Mutations in a nanobody modelled against a bacterial plasmid stabilization protein

The starting design was a 116-residue nanobody, modelled with its first and third binding loops (CDR1 and CDR3) against a bacterial plasmid stabilization protein and the target's C-terminal tail lying across its side. All structures and effects reported here were computed at a predicted interface, and none was measured. Residues are numbered sequentially along each chain, without an antibody numbering scheme.

Target sequence: MILKNVGSVPQTPIYLPEARNAVKKLPPAIKPSVKHGIERFINHPFDGKELVDELSSFRSIAIGKYRIIYMIIEKQRLIEIYFIGHRRDVYMSFKELLEKINKSPF

Starting nanobody: EVQLVESGGGQVETGGSLRLSCQASGSSFSLYNMAWFRQRPGKEREFVATIRGSDDSTTYGSSVKGRFTISRDNAKSTVYLQMNSLKPEDTAVYYCYAQFLKRESWGQGTQVTVSS

A model of the two together, with the target as the first chain:
């Protein structure tokens, strides 16, 4: 264990609604491997690939043909899982999701 | 959490202009909805202007519409408030505000004083 990272290791994932629904809808044949992959990455959250450009605050991890998009909130020791989708279109679908859900309060 | 620092406040005569700047730290600035609020003496904090991250669309409070312009420069992670035709009623502490989903951040504020 690296001491400088102990306080920044997230303890518990939080699924945003779209990600929670995506897990429920996974095909039975792959759901266990996706759930196991999620359990593994929460112990090593910085192993995910940093995204680029406007998505640079997010990371992704690959589990087979699926991608999980998440953010690490170090100050609060949280992992927020934002999106789960097929590698073919996950990033475009995620951008579209963000435009729909990030409404201005004004 | 993004951190916000305002600048550009000061004293100006009625009818004058000022431009406020707000520098944001952190990643993904272009995703943030940005806004300016103000707190006039003895009043609660009130909305001034907002600019969306997704399409740069803007909305203004009725008391400043036509006089103030909000804009942003994503390459510099900066939002601006151009204030024209200033009135004594515009005297306030002006606050920068950033929002992404449920997260929000406030700047420390910058004083604008409009004299007769």
């Amino acid at each position: 264990m690296i001491l400088k990272n102990v306080g920044s290791v997230p303890q518990t994932p939080i699924y945003l609604p779209e990600a929670r629904n995506a897990v429920k809808k996974l095909p039975p044949a792959i759901k266990p491997s996706v759930k196991h992959g999620i359990e593994r990455f929460i112990n090593h959250p910085f192993d995910g690939k940093e995204l680029v450009d406007e998505l640079s605050s997010f990371r992704s991890i690959a589990i087979g043909k699926y991608r999980i998009i998440y953010m690490i909130i170090e100050k609060q020791r949280l992992i927020e899982i934002y999106f789960i989708g097929h590698r073919r279109d996950v990033y475009m679908s995620f951008k579209e999701l963000l435009e729909k859900i990030n409404k201005s309060p004004f | 959490e993004v951190q916000l620092v305002e600048s550009g406040g000061g004293q100006v005569e009625t009818g004058g202009s000022l431009r406020l700047s707000c520098q944001a730290s952190g990643s993904s600035f272009s995703l943030y909805n940005m806004a300016w609020f103000r707190q006039r003496p003895g009043k609660e904090r009130e909305f001034v202007a907002t600019i969306r991250g997704s399409d740069d669309s803007t909305t203004y409070g009725s008391s400043v519409k036509g006089r103030f312009t909000i804009s942003r420069d994503n390459a510099k992670s900066t939002v601006y408030l151009q204030m024209n035709s200033l009135k004594p009623e515009d005297t306030a502490v002006y606050y920068c505000y950033a929002q992404f989903l449920k997260r929000e951040s406030w700047g420390q504020g910058t004083q604008v004083t409009v004299s007769s």

In CDR1, Ser27, Ser28 and Leu31 met the target's Glu54–Ser57 loop. In CDR3, Phe100 and Leu101 lay against target Phe58, Tyr82, Leu98, Ile101 and Asn102, while Arg103 formed a salt bridge with target Glu80. Nanobody Phe37, Phe47, Thr50 and Tyr97 surrounded the target's last residue, Phe106. Each mutant was built on, and compared with, the best design so far, called the baseline. All mutations were in the nanobody.

1. Phe100Ser, Leu101Ser and Arg103Leu together gave a far lower predicted affinity. No reliable pose emerged. The serines removed the hydrophobic side chains facing target Phe58, Leu98 and Ile101, and leucine could not pair with target Glu80, so any of the three may have contributed.

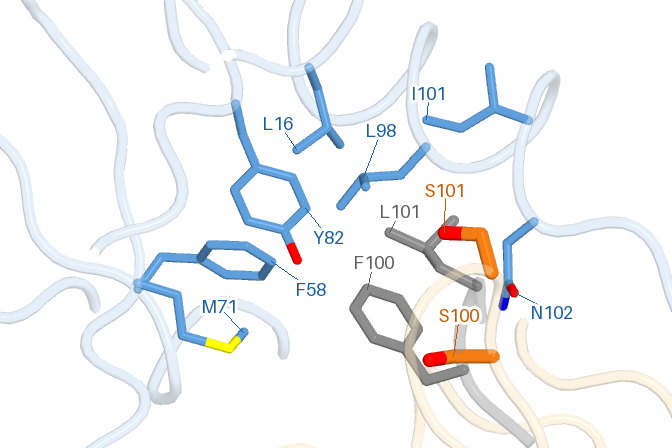
Leu101Ser and Phe100Ser overlaid on the baseline pose near target Phe58, Tyr82 and Leu98, with old side chains gray, new ones orange and target residues blue. In every panel, a dashed line is a polar contact in that particular model; the text follows the consensus of the predictions, so the two can differ.

2. With Leu31Arg and Leu101Lys, predicted affinity fell sharply, and the nanobody could not be placed with confidence. The leucines had rested on target Glu54 and on target Tyr82, Ile101 and Asn102, respectively. Burying a charge at the largely nonpolar second site was plausibly costly.

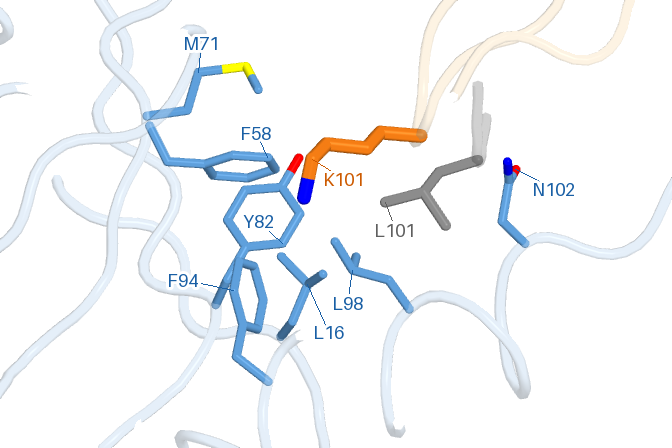
Leu101Lys overlaid on the baseline pose near target Tyr82, Leu98 and Asn102.

3. Ser27Arg with Leu101Val was predicted to strengthen binding. Arg27, in CDR1, kept the serine's contacts and added a salt bridge to target Glu50 and a hydrogen bond to the backbone of target Ser56. Val101 still met target Ile101 and Asn102 but no longer reached Tyr82, which also lost its hydrogen bond with nanobody Arg103. Elsewhere, nanobody Arg52 engaged target Ser104 and Phe106. The new charge pair was a likely, though unisolated, source of the gain. This mutant became the baseline.

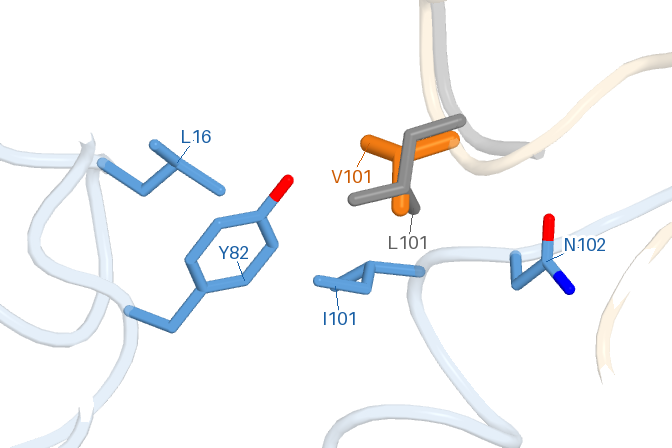
Leu101Val beside target Tyr82, Ile101 and Asn102.

4. Asn33Ser, Thr50Asn and Thr59Ser were predicted to destabilize the complex greatly. Asn33, in CDR1, had hydrogen-bonded to the backbone of target Asn102, whereas the shorter serine only grazed target Ser104. In CDR2, Asn50 gained a hydrogen bond to that serine, and position 59 remained peripheral. Nanobody Arg52 and Gln99 also lost hydrogen bonds, suggesting a looser hold on the tail.

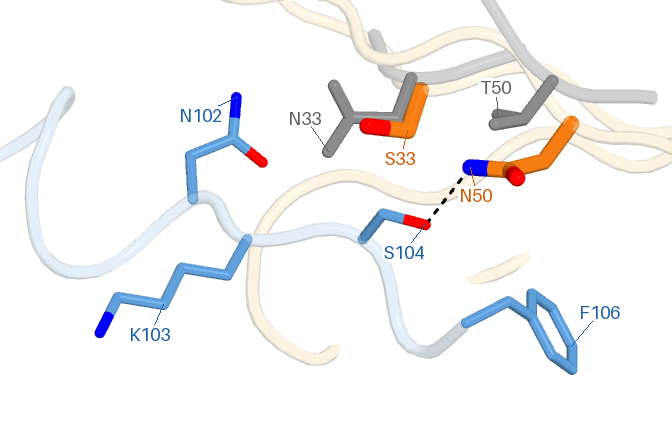
Asn33Ser and Thr50Asn beside target Asn102, Ser104 and Phe106.

5. Predicted affinity was lower with Leu31Met and Tyr97Phe. Met31 kept the leucine's contacts and also reached target Leu98, and Phe97 still lay against target Phe106. These contacts did not explain the decline, although nanobody Arg52 lost its grip on the tail.

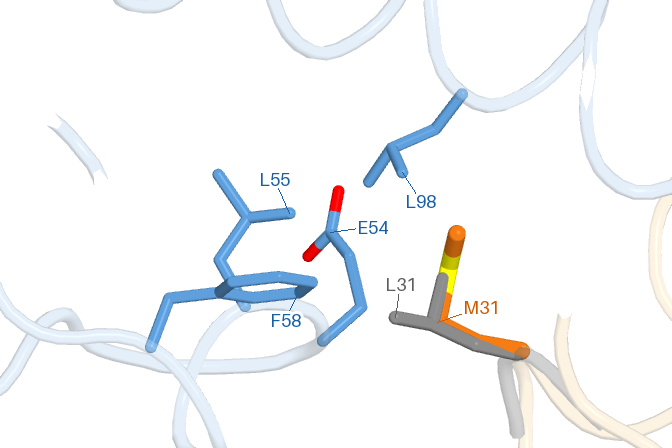
Leu31Met beside target Glu54, Phe58 and Leu98.

6. Ser28Phe, Leu31His and Thr59Val were predicted to weaken binding severely. The model found no dependable pose. Ser28 had hydrogen-bonded to the backbone of target Glu54, Ser56 and Ser57, a close polar fit that a phenyl ring was unlikely to reproduce. Thr59 had only brushed target Phe106.

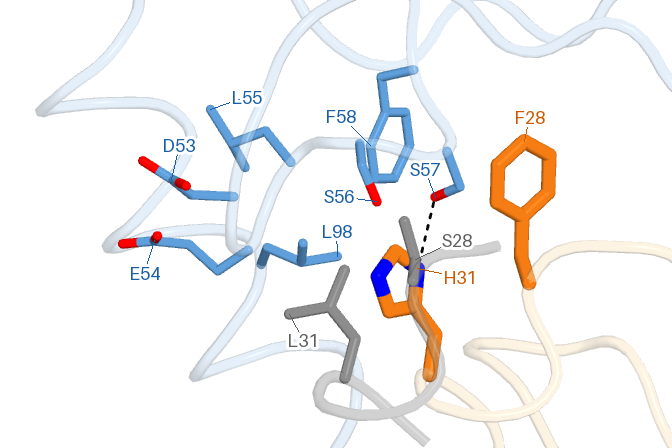
Leu31His and Ser28Phe beside the target's Asp53–Phe58 segment.

7. For Arg27Tyr, Ser30Glu and Arg52Phe, predicted affinity fell steeply, and the pose was uncertain. The aromatic residues replaced arginines that had bonded to target Glu50 and the Phe106 backbone. Glu30 also put a negative charge where serine had skimmed target Glu54, possibly causing repulsion.

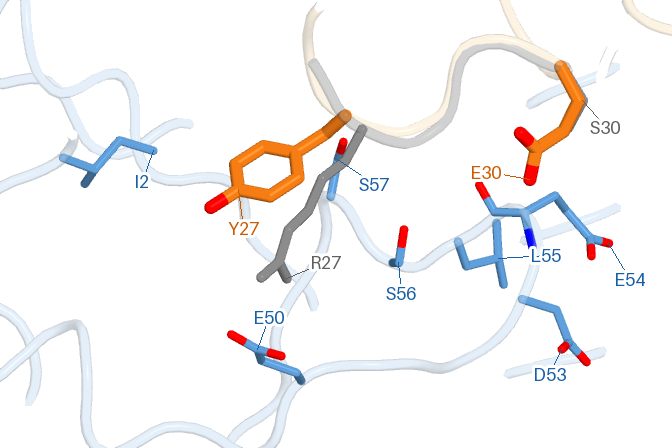
Arg27Tyr and Ser30Glu overlaid on the baseline pose near target Glu50, Glu54 and Ser56.

8. Asn33Tyr with Tyr97Glu was predicted to destabilize the complex markedly. No convincing arrangement was found. Tyrosine may have been too large for the place Asn33 held beside target Asn102 and Ser104, while glutamate put a charge where an aromatic ring had met target Phe106.

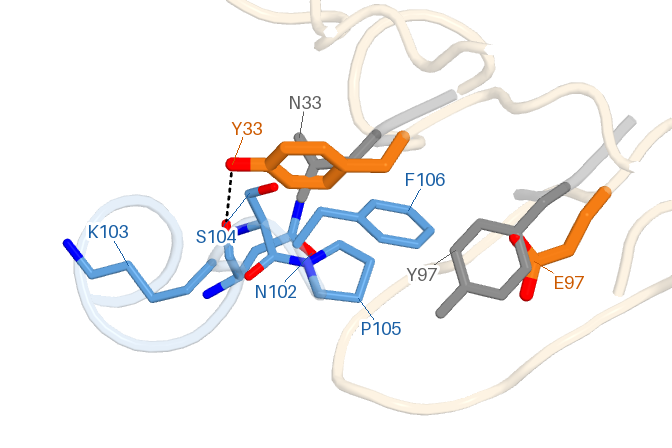
Asn33Tyr and Tyr97Glu beside the target's Asn102–Phe106 tail.

9. Predicted affinity rose with three CDR2 mutations, Thr50Ser, Ser54Arg and Ser57Ala. Ser50 settled against target Phe106, which the threonine had by then only grazed, and nanobody Ala35 joined it, perhaps because the ring had more room. Arg54 reached target Glu99, a complementary charge, where serine had made no stable contact. Nanobody position 57 stayed off the interface, and Arg52 lost its hydrogen bond to the tail. All three mutations were carried forward.

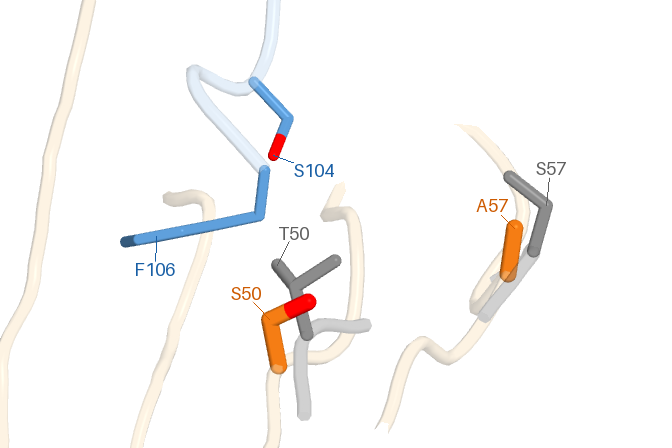
Thr50Ser and Ser57Ala, shown with target Ser104 and Phe106.

10. Ser28His, Leu31Lys and Tyr97Val left predicted affinity far lower, with no trustworthy pose. The mutant lacked the Ser28 hydroxyl, the leucine against target Glu54 and the ring beside target Phe106. Their separate costs could not be resolved.

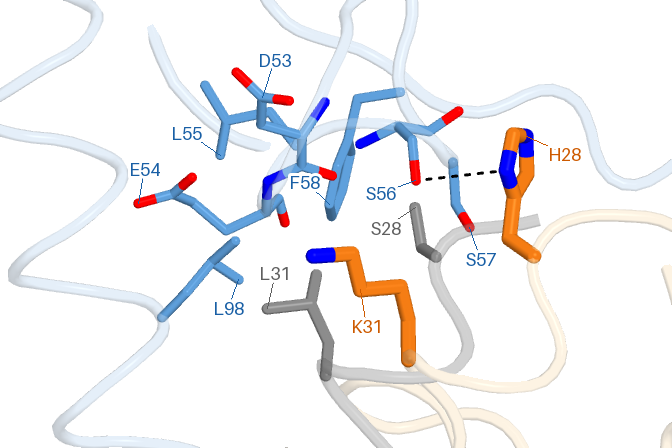
Ser28His and Leu31Lys beside target Glu54, Ser56 and Ser57.

11. Ser28Phe and Ser50His were predicted to weaken binding. The pose shifted, with Phe28 leaving the loop that serine had bonded to and lying against target Ile14, Tyr15, Leu16, Glu80 and Tyr82. His50 stayed on target Phe106 and added a hydrogen bond to target Ser104, but nanobody Arg27 lost its salt bridge. The new packing apparently did not repay the lost polar contacts.

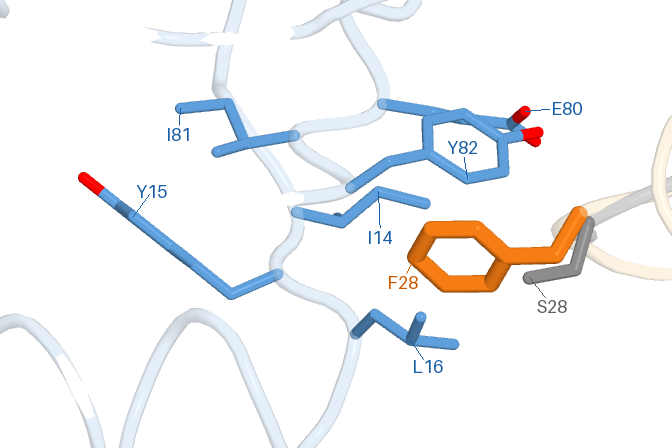
Ser28Phe near target Ile14, Leu16 and Tyr82, with the baseline nanobody overlaid on the mutant's pose.

12. Ser50Trp with Arg54Tyr caused a large fall in predicted affinity. The complex could not be modelled confidently. Tryptophan probably crowded the space occupied by target Phe106, and tyrosine removed the positive charge next to target Glu99.

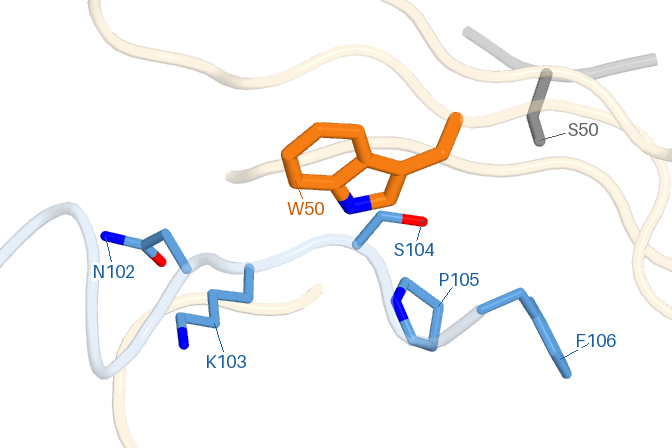
Ser50Trp beside target Ser104, Pro105 and Phe106.

13. Ser28Tyr, Ser30Asn and Leu31Tyr were predicted to destabilize the complex substantially. No pose was well supported. Two large rings replaced residues that had fitted closely around target Glu54, consistent with limited room under CDR1. Ser30 had made little contact.

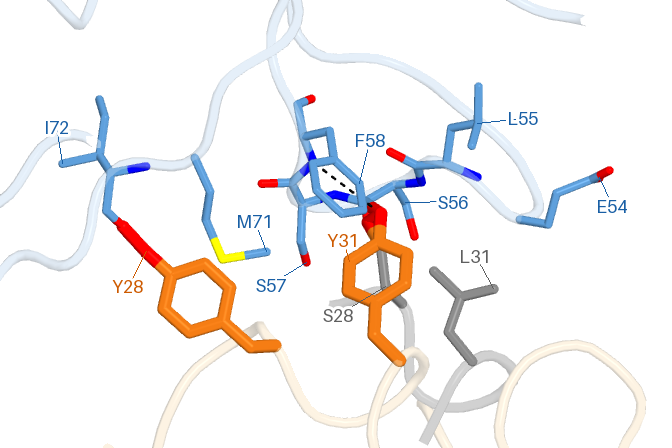
Leu31Tyr and Ser28Tyr beside the target's Glu54–Phe58 segment.

14. With Ala35Asp and Phe100Leu, predicted affinity was lower. Phe100 had spanned target Phe58, Tyr82, Leu98 and Asn102, whereas leucine retained only Phe58. Asp35 scarcely reached target Phe106, against which alanine had packed, and nanobody Ser50 and Arg52 lost their tail contacts. Both mutations appeared to thin the nonpolar packing.

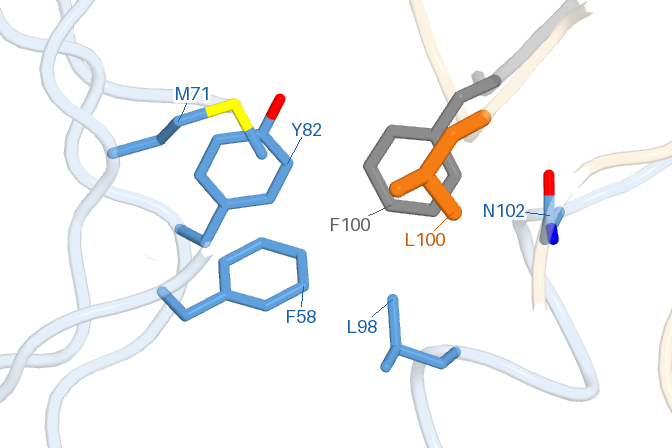
Phe100Leu beside target Phe58, Tyr82 and Leu98.

15. Lys102Met and Arg103His, both in CDR3, were predicted to stabilize the complex. Lys102 had made only glancing contact with target Glu80, whereas methionine packed against it and target Leu16. His103 stayed on target Ile73 and exchanged the arginine's salt bridge with Glu80 for a hydrogen bond and packing. Closer fit at this partly hydrophobic edge may have outweighed the lost charges. The pair joined the baseline.

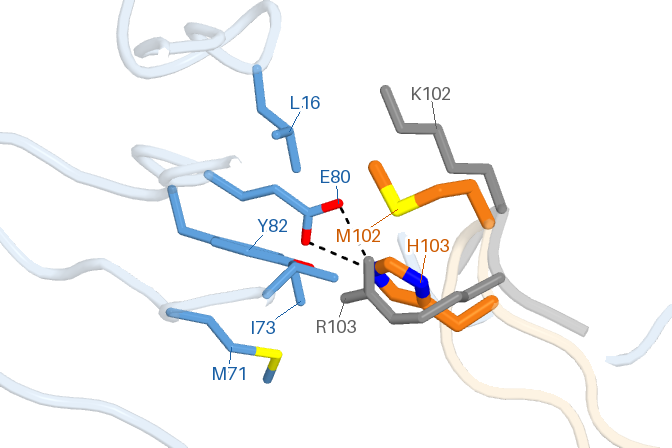
Arg103His and Lys102Met beside target Leu16, Ile73 and Glu80.

16. Leu31Glu with Phe100Gly gave a much lower predicted affinity, and the placement became unreliable. Glutamate brought a like charge to the leucine's site beside target Glu54, and glycine removed the ring that had covered target Phe58, Tyr82 and Leu98. Either could have disrupted the interface.

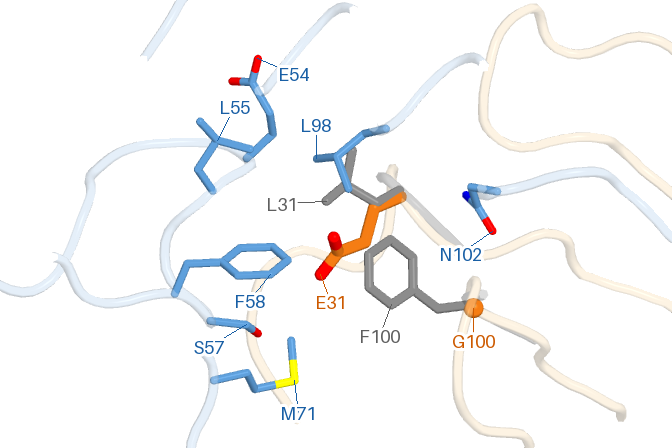
Leu31Glu and Phe100Gly overlaid on the baseline pose near target Glu54, Phe58 and Leu98.

17. Ser28His and Val101Ile were predicted to weaken binding considerably. Ile101 kept the valine's contacts and added target Tyr82. His28 bonded to target Ser57 and touched target Met71 but lost the serine's bonds to the loop backbone, and neighbouring Arg27 lost hydrogen bonds to the same loop. Disruption of CDR1 was therefore the likelier cause.

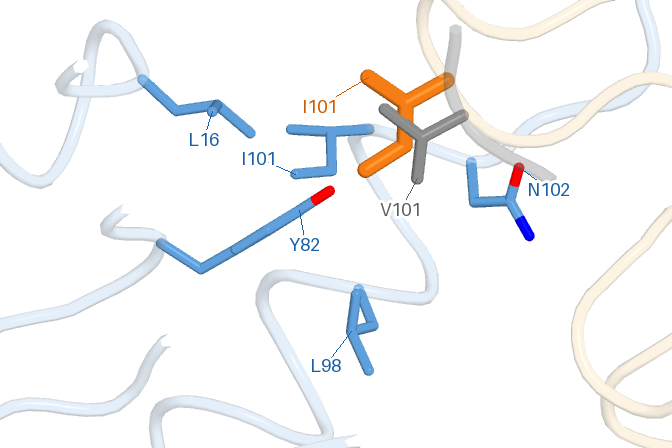
Val101Ile beside target Tyr82, Ile101 and Asn102.

The best design overall was mutant 15, carrying Ser27Arg, Thr50Ser, Ser54Arg, Ser57Ala, Leu101Val, Lys102Met and Arg103His. Its predicted affinity was far higher than that of the starting design, although its interface was modelled with only moderate confidence.

Final nanobody: EVQLVESGGGQVETGGSLRLSCQASGRSFSLYNMAWFRQRPGKEREFVASIRGRDDATTYGSSVKGRFTISRDNAKSTVYLQMNSLKPEDTAVYYCYAQFVMHESWGQGTQVTVSS

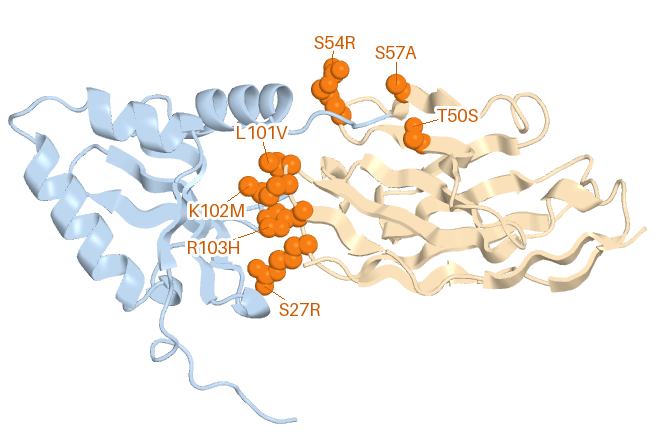
The final complex, with the target pale blue, the nanobody pale orange and side chains that differ from the start as orange spheres.

Because mutations were always made in groups, the preferences at single positions remained inferences. At the target's acidic Glu50–Ser57 stretch, the predictions favored a long, positive side chain at nanobody position 27, a small hydrogen-bonding serine at 28 and leucine at 31. In CDR3, they favored an aromatic ring at 100 over target Phe58, Tyr82 and Leu98, a compact hydrophobic residue at 101, and methionine and histidine at 102 and 103 around target Glu80. The target's tail was best accommodated by hydrogen bonds from nanobody Asn33 and Gln99 and by a pocket for its Phe106, lined with aromatic residues at nanobody positions 37, 47 and 97 and small ones at 35 and 50. Nanobody Arg54 offered a complementary charge to target Glu99 nearby.

The predictions argued against rings at nanobody position 28, replacing Leu31 or Asn33, shrinking Phe100, polar or charged residues at 101, and added bulk or negative charge in the pocket that held target Phe106.